# Tuning a nanobody against a MoaD/ThiS family protein

The target is a bacterial MoaD/ThiS family protein.

Target sequence: MPTVKFTYALKRHFPGIKDTPARGSTLADILREMDANYPGVKSYILDEQGNLRKHVNIFIDGTMINDRVRLSDPFSENSEIYIMQALSGG

Starting nanobody, numbered sequentially along the chain: EVQLVESGGGLVQPGGSLTLSCAASGFISSDDHLAWYRQAPGKKRELVAGIIEGGRRVYMDSVKGRFTISRDNAKNSVYLQMNSLRAEDTAVYYCARNDGDRADFSPDMQSWGQGTLVTVSS

Predicted structure:
Amino acid sequence: MPTVKFTYALKRHFPGIKDTPARGSTLADILREMDANYPGVKSYILDEQGNLRKHVNIFIDGTMINDRVRLSDPFSENSEIYIMQALSGG
Amino acid sequence: EVQLVESGGGLVQPGGSLTLSCAASGFISSDDHLAWYRQAPGKKRELVAGIIEGGRRVYMDSVKGRFTISRDNAKNSVYLQMNSLRAEDTAVYYCARNDGDRADFSPDMQSWGQGTLVTVSS
Repeated sequence: MPTVKFTYALKRHFPGIKDTPARGSTLADILREMDANYPGVKSYILDEQGNLRKHVNIFIDGTMINDRVRLSDPFSENSEIYIMQALSGG
Repeated sequence: EVQLVESGGGLVQPGGSLTLSCAASGFISSDDHLAWYRQAPGKKRELVAGIIEGGRRVYMDSVKGRFTISRDNAKNSVYLQMNSLRAEDTAVYYCARNDGDRADFSPDMQSWGQGTLVTVSS
């Protein structure tokens, strides 16, 4: 199972959340499993349409994902999936 | 307030290299998120590379393997080493900082530099 990692910002909003393995063949499945364990975390990351929020980035093994809509970027069972709030620009 | 000043931009041929520097006028915590963004004419500003919690480095897909972000805490500086430059890398590059503690609850303001122009032209 890939390991999901979070910024300090998310850890403060969900105080029991830890770097955790998660099941799923897609990022959407990964996030659904995480929301089952941490209710509300999915809505923090995805908008109402299931798209990645504009201020959130996901990195798979240090590389930013390309598909913010379908969340179709591939990963392996040894992957690290890092979820962070993006730096906003002026 | 932390102010950021970029330098090192210029005109370079395709395949060439450039090093961008970003000097901060104030304290930068080891937990701060530091990043380089770029904006080409008529395009949205995009994240190029970042240093995030634990010193982990992240890159947009198109620059991974060509660009390297680094920081020097003693000099309060952030760097972007840009190798194998392409015309598509032409943009104004911005250094940016976000408080590592920043979330929906952080009182800290984000900081931006004024930008440095990189032109890759044959």

Every structure and binding change described here is a computational prediction, not an experimental observation.

## Trial 1: Y59R

This edit replaces Tyr59 in the binder's CDR2, whose contacts are unknown because the starting design cannot be reliably placed. Y59R is predicted to make the nanobody bind far better.

Arg59 hydrogen-bonds to the backbone of target Asp61 and Gly62 and rests against Gly62 and Thr63, while its main chain pairs with those of Gly62 and Met64. Arginine's long reach and hydrogen-bond donors probably suit the exposed carbonyls here. This variant becomes the running best.

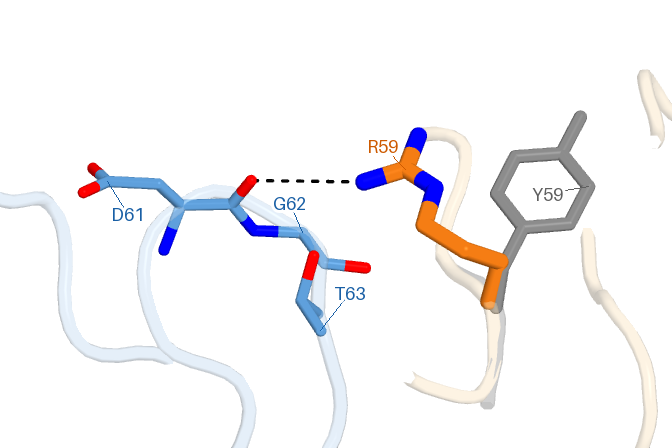
Y59R beside target Asp61, Gly62 and Thr63, with the old side chain gray, the new one orange and target residues blue. Dashes in these pictures mark polar contacts in a single prediction; the description keeps to bonds found in a majority of the models.

## Trial 2: I52Y

Binder Ile52, in CDR2, lies against target Tyr82 and Met84. The binder bearing I52Y is expected to engage the target far less tightly than the running best does.

No dependable complex emerges, perhaps because tyrosine is too bulky for this hydrophobic patch. Ile52 stays.

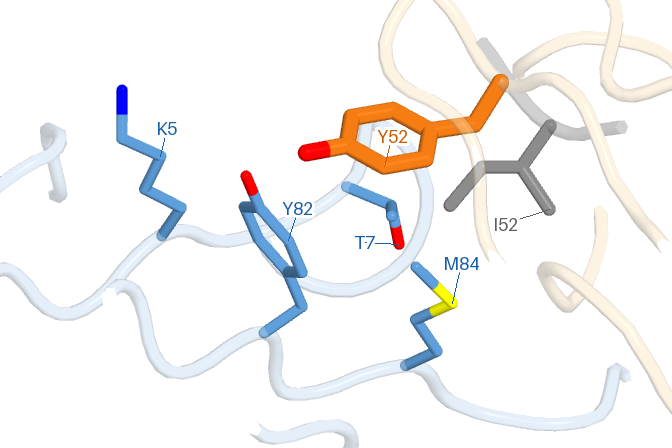
I52Y near target Lys5, Thr7, Tyr82 and Met84.

## Trial 3: R56Y

Binder Arg56, in CDR2, touches target Tyr82 and sits near the similarly charged Lys5. What R56Y produces is tighter predicted binding.

Tyr56 contacts target Tyr82 and Gly62, hydrogen-bonding to the latter's backbone. The binder shifts, and CDR3 gains contacts with target Arg12, Gln85 and Leu87. Both the new bonds and relief of charge repulsion plausibly contribute. The edit is kept.

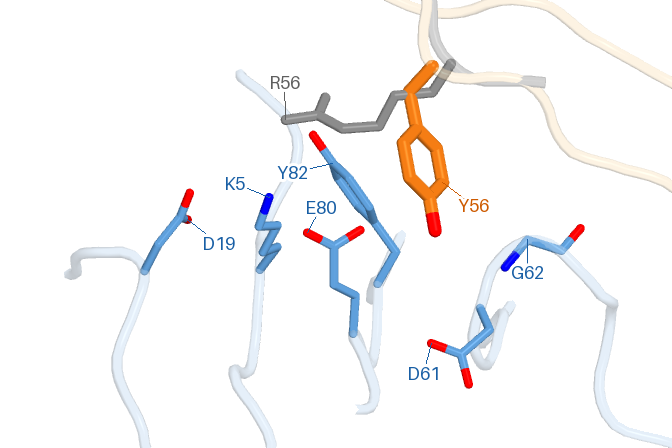
R56Y among target Lys5, Gly62, Glu80 and Tyr82.

## Trial 4: R59Y

Binder Arg59, which bonds to the backbone of target Asp61 and Gly62, returns to tyrosine. In the prediction, the R59Y change seems to hurt badly.

The main-chain pairing survives, but arginine's side-chain bonds and packing disappear. Binder Lys64 gains hydrogen bonds to target Asp61 and Thr63, apparently too little compensation. Arg59 stays.

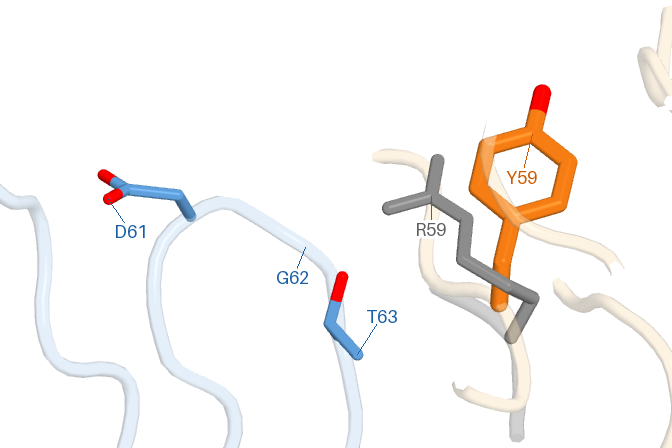
R59Y beside target Asp61, Gly62 and Thr63.

## Trial 5: R102K

Binder Arg102, in CDR3, only grazes target Ala9 and Arg12. The computed verdict on R102K is that binding holds roughly steady.

Lysine makes the same glancing contacts and preserves the charge, which probably explains the indifference. The running best keeps Arg102.

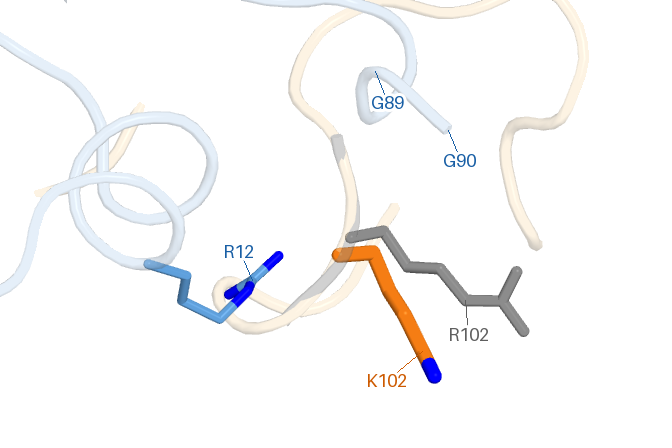
R102K near target Arg12, Gly89 and Gly90.

## Trial 6: Y56F and R59K

Binder Tyr56 and Arg59 both hydrogen-bond to the backbone of target Gly62. Together, Y56F and R59K are predicted to make the nanobody bind far worse.

Its placement becomes uncertain. Phenylalanine lacks the hydroxyl and lysine has fewer donor groups, but this trial cannot separate their effects. Neither is kept.

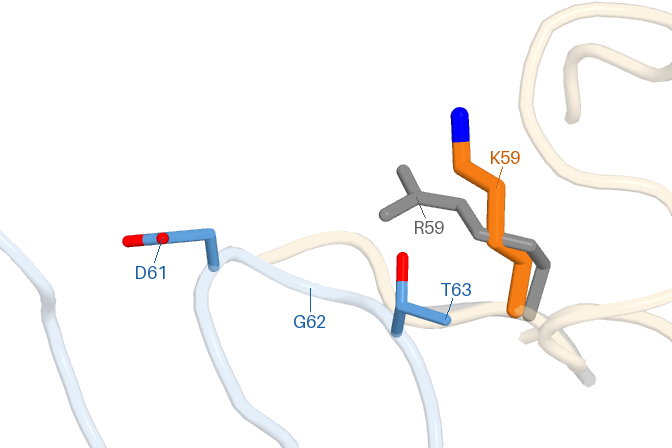
R59K beside target Asp61, Gly62 and Thr63.

## Trial 7: Y56F

This edit removes only the hydroxyl of binder Tyr56, which bonds to target Gly62. The binder bearing Y56F is modelled as holding the target far less tightly than the running best does.

The ring touches target Gly62, Glu80 and Tyr82, but the hydrogen bond is gone, suggesting that packing alone is insufficient. Y56F could therefore account for the previous result, leaving the effect of R59K unresolved. Tyr56 stays.

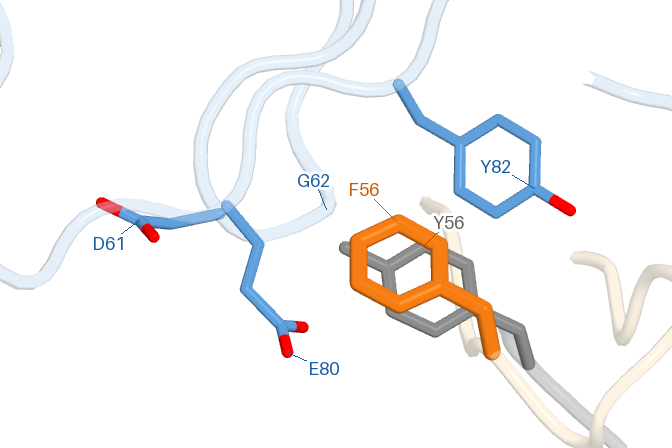
Y56F among target Asp61, Gly62, Glu80 and Tyr82.

## Trial 8: V58S and R59N

Binder Val58 leans on target Phe59 and Gly62, while binder Arg59 bonds to the nearby target backbone. What V58S and R59N produce is much weaker predicted binding.

The resulting contacts cannot be trusted. Serine offers less packing surface and asparagine less reach, so either could be responsible. Both are dropped.

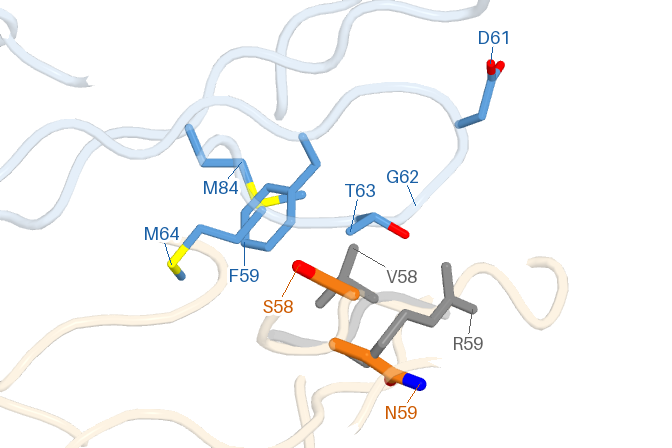
V58S and R59N, overlaid on the earlier design's pose, near target Phe59, Asp61, Gly62 and Thr63.

## Trial 9: R59L

Leucine replaces binder Arg59, the hydrogen-bond partner of target Asp61 and Gly62. The R59L change seems to hurt modelled binding severely.

No convincing arrangement is found. Leucine's side chain cannot donate hydrogen bonds, which fits a need for arginine's polar tip. Arg59 remains.

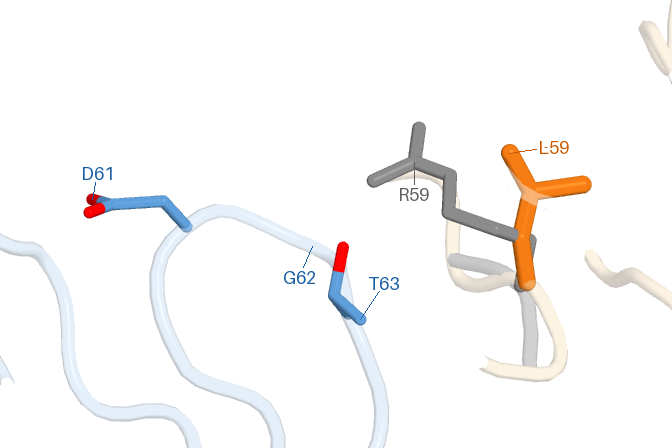
R59L, overlaid on the earlier design's pose, beside target Asp61, Gly62 and Thr63.

## Trial 10: R59Y and S106L

Binder Arg59 bonds to target Asp61 and Gly62, while Ser106 in CDR3 brushes target Ala86 and Leu87. The predicted verdict on R59Y with S106L is greatly worsened binding.

The complex is poorly defined. Because R59Y is already costly alone, this says little about S106L. Neither is carried forward.

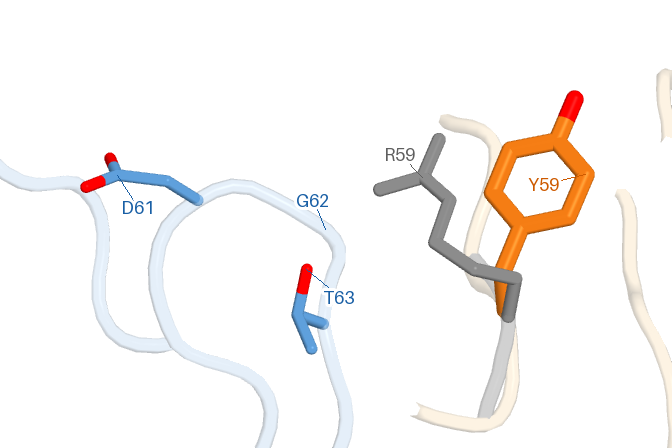
R59Y near target Asp61, Gly62 and Thr63.

## Trial 11: E53L

Binder Glu53, in CDR2, lies along target Thr7 and Tyr8 and hydrogen-bonds to the Tyr8 backbone. E53L is computed to make the nanobody bind far worse.

Leucine scarcely reaches Tyr8, and binder Asp104 loses its main-chain bond to target Gln85. The carboxylate probably provides an anchor that a hydrocarbon cannot. Glu53 stays.

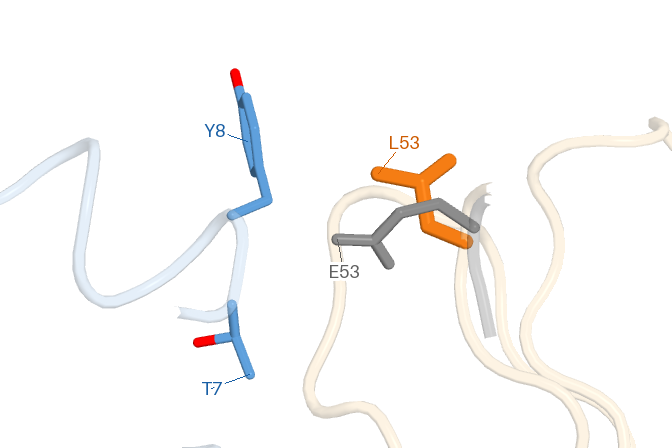
E53L beside target Thr7 and Tyr8.

## Trial 12: V58W

Binder Val58 sits against target Phe59 and Gly62. The binder bearing V58W is expected to engage the target far more loosely than the running best does.

It has no reliable placement. Tryptophan may crowd the main-chain pairing made by neighbouring binder Arg59. The edit is dropped.

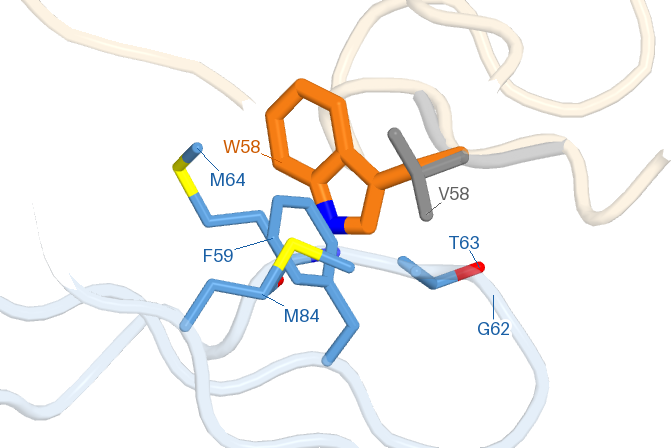
V58W, overlaid on the earlier design's pose, near target Phe59, Gly62, Met64 and Met84.

## Trial 13: D104T

Binder Asp104, in CDR3, hydrogen-bonds to target Thr7, touches Thr7 and Met84, and pairs main chains with Gln85. What D104T yields is tighter computed binding.

Threonine keeps the packing and pairing but trades the Thr7 bond for another to the Gln85 backbone. Binder Tyr56 now reaches target Met84, and binder Phe105 meets target Phe59. A neutral, methyl-bearing side chain probably suits the neighbourhood of Met84 better than a charge does. The edit joins the running best.

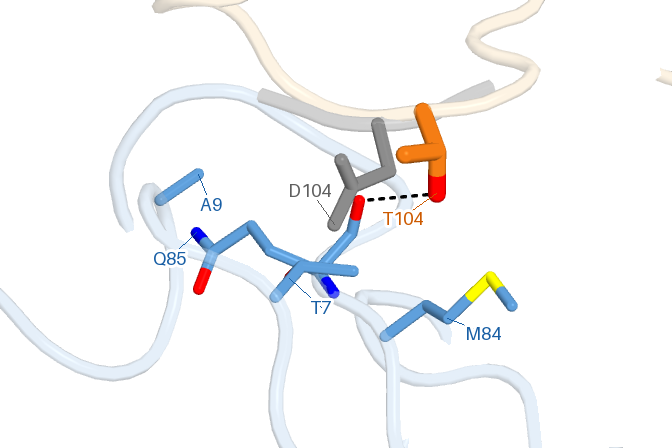
D104T among target Thr7, Ala9, Met84 and Gln85.

## Trial 14: V58T and G100I

Binder Val58 contacts target Phe59 and Gly62, while Gly100 in CDR3 has no consistent partner. Together, V58T and G100I seem to help predicted binding.

Thr58 retains only the Phe59 contact, and Ile100 settles against target Tyr8. Binder Ala103 gains a backbone hydrogen bond to target Ser88, although binder Leu47, Phe105 and Pro107 lose packing on target Phe59, Met84 and Leu87, respectively. Covering Tyr8 while preserving valine's shape may explain the gain, but neither edit can be credited alone. Both are kept.

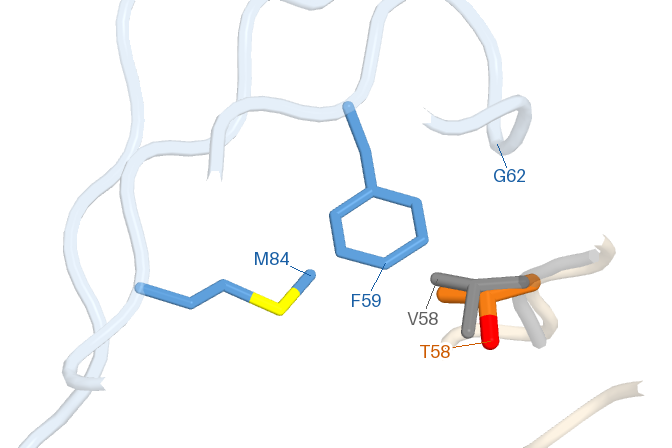
V58T near target Phe59, Gly62 and Met84.

## Trial 15: D101E

Binder Asp101 rests on target Tyr8 and bonds through its backbone to target Arg12. The modelled verdict on D101E is essentially steady binding.

Glutamate only skims target Tyr8, Ala9 and Arg12, and the contacts do not explain why this costs nothing apparent. Asp101 stays.

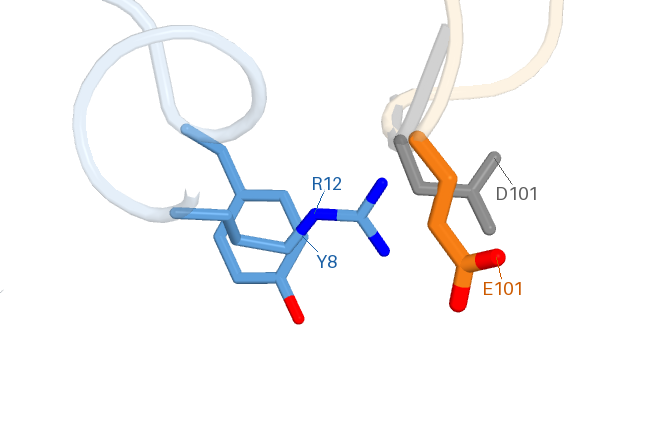
D101E beside target Tyr8 and Arg12.

## Trial 16: I52F

Phenylalanine replaces binder Ile52, which nestles against target Tyr82 and Met84. I52F is predicted to make the nanobody bind far worse.

As with tyrosine, no trustworthy complex forms, suggesting that the difficulty is the ring's size or shape rather than the hydroxyl. Ile52 remains.

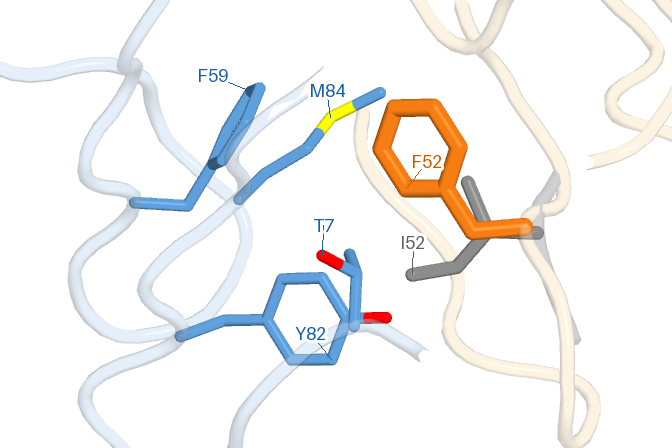
I52F among target Thr7, Phe59, Tyr82 and Met84.

## Trial 17: I52V and A103F

Binder Ile52 touches target Tyr82 and Met84, while binder Ala103 fits against target Gln85, Ala86 and Leu87 and bonds to Ser88. With I52V and A103F, the binder is expected to hold on far less tightly than the running best does.

Its position is unresolved. Valine may leave a gap, or phenylalanine may overfill alanine's space. Both edits are dropped.

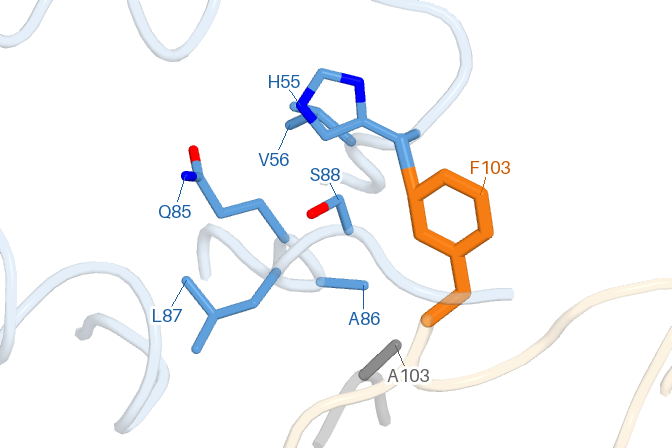
A103F near target Gln85, Ala86, Leu87 and Ser88.

## Trial 18: S106F

Binder Ser106 makes only light contact with target Ala86. What S106F produces is much weaker modelled binding.

Phe106 presses against target Phe59 and Met64, and its backbone bonds to Asn57. The binder shifts and gains other contacts, but its Tyr56 leaves target Met84 and its Arg59 stops packing against target Gly62 and Thr63. The added ring probably displaces a better overall fit. Ser106 stays.

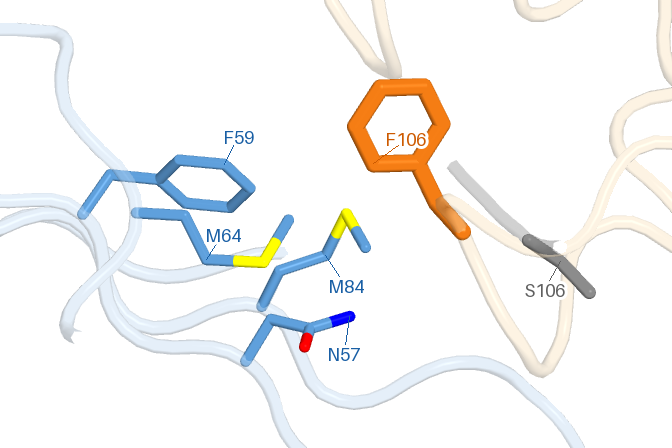
S106F, with the old binder overlaid on the new pose, near target Asn57, Phe59, Met64 and Met84.

## Trial 19: E53L

In the updated running best, Glu53 still contacts target Thr7 and bonds to the Tyr8 backbone. The E53L change again seems to hurt predicted binding greatly.

This time the binder cannot be placed with confidence, suggesting that the intervening edits do not replace glutamate's anchoring role. Glu53 remains.

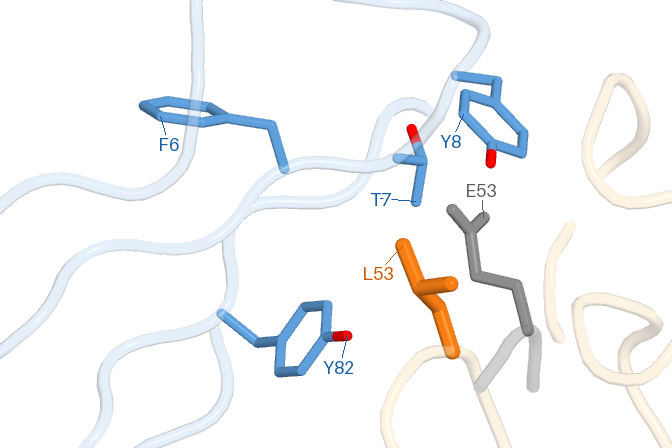
E53L among target Phe6, Thr7, Tyr8 and Tyr82.

## What this target wants from a binder

The best design overall comes from trial 14. It carries R56Y, V58T, Y59R, G100I and D104T, has a confidently modelled interface, and is predicted to bind far better than the start.

Final sequence: EVQLVESGGGLVQPGGSLTLSCAASGFISSDDHLAWYRQAPGKKRELVAGIIEGGYRTRMDSVKGRFTISRDNAKNSVYLQMNSLRAEDTAVYYCARNDIDRATFSPDMQSWGQGTLVTVSS

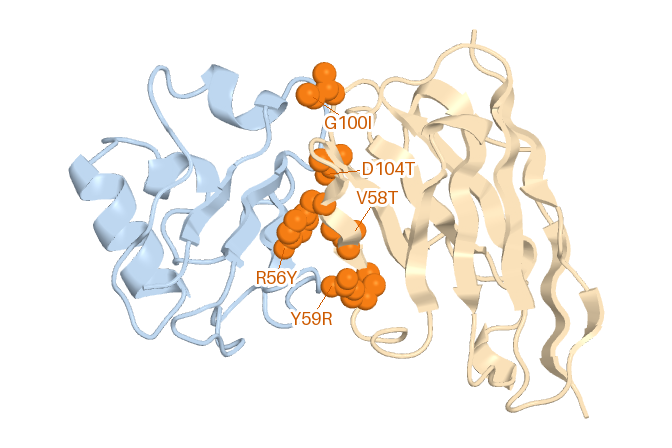
The final complex, with the target pale blue, the binder pale orange and side chains that differ from the start as orange spheres.

The predictions favor side chains that hydrogen-bond to the target's backbone: binder Arg59 to Asp61 and Gly62, Tyr56 to Gly62, Glu53 to Tyr8, and Thr104 to Gln85. Around these, they favor compact packing, with binder Ile52 against target Tyr82 and Met84, and binder Ala103 against target Gln85 through Leu87. Binder Thr58 and Ile100, on target Phe59 and Tyr8, are supported only as a pair.

Conservative edits at binder positions 101 and 102 appear tolerated. The predictions argue against stripping the hydrogen-bonding groups from positions 53, 56 and 59, and against placing large aromatic rings at 52, 58 or 106, even where a ring makes new contacts.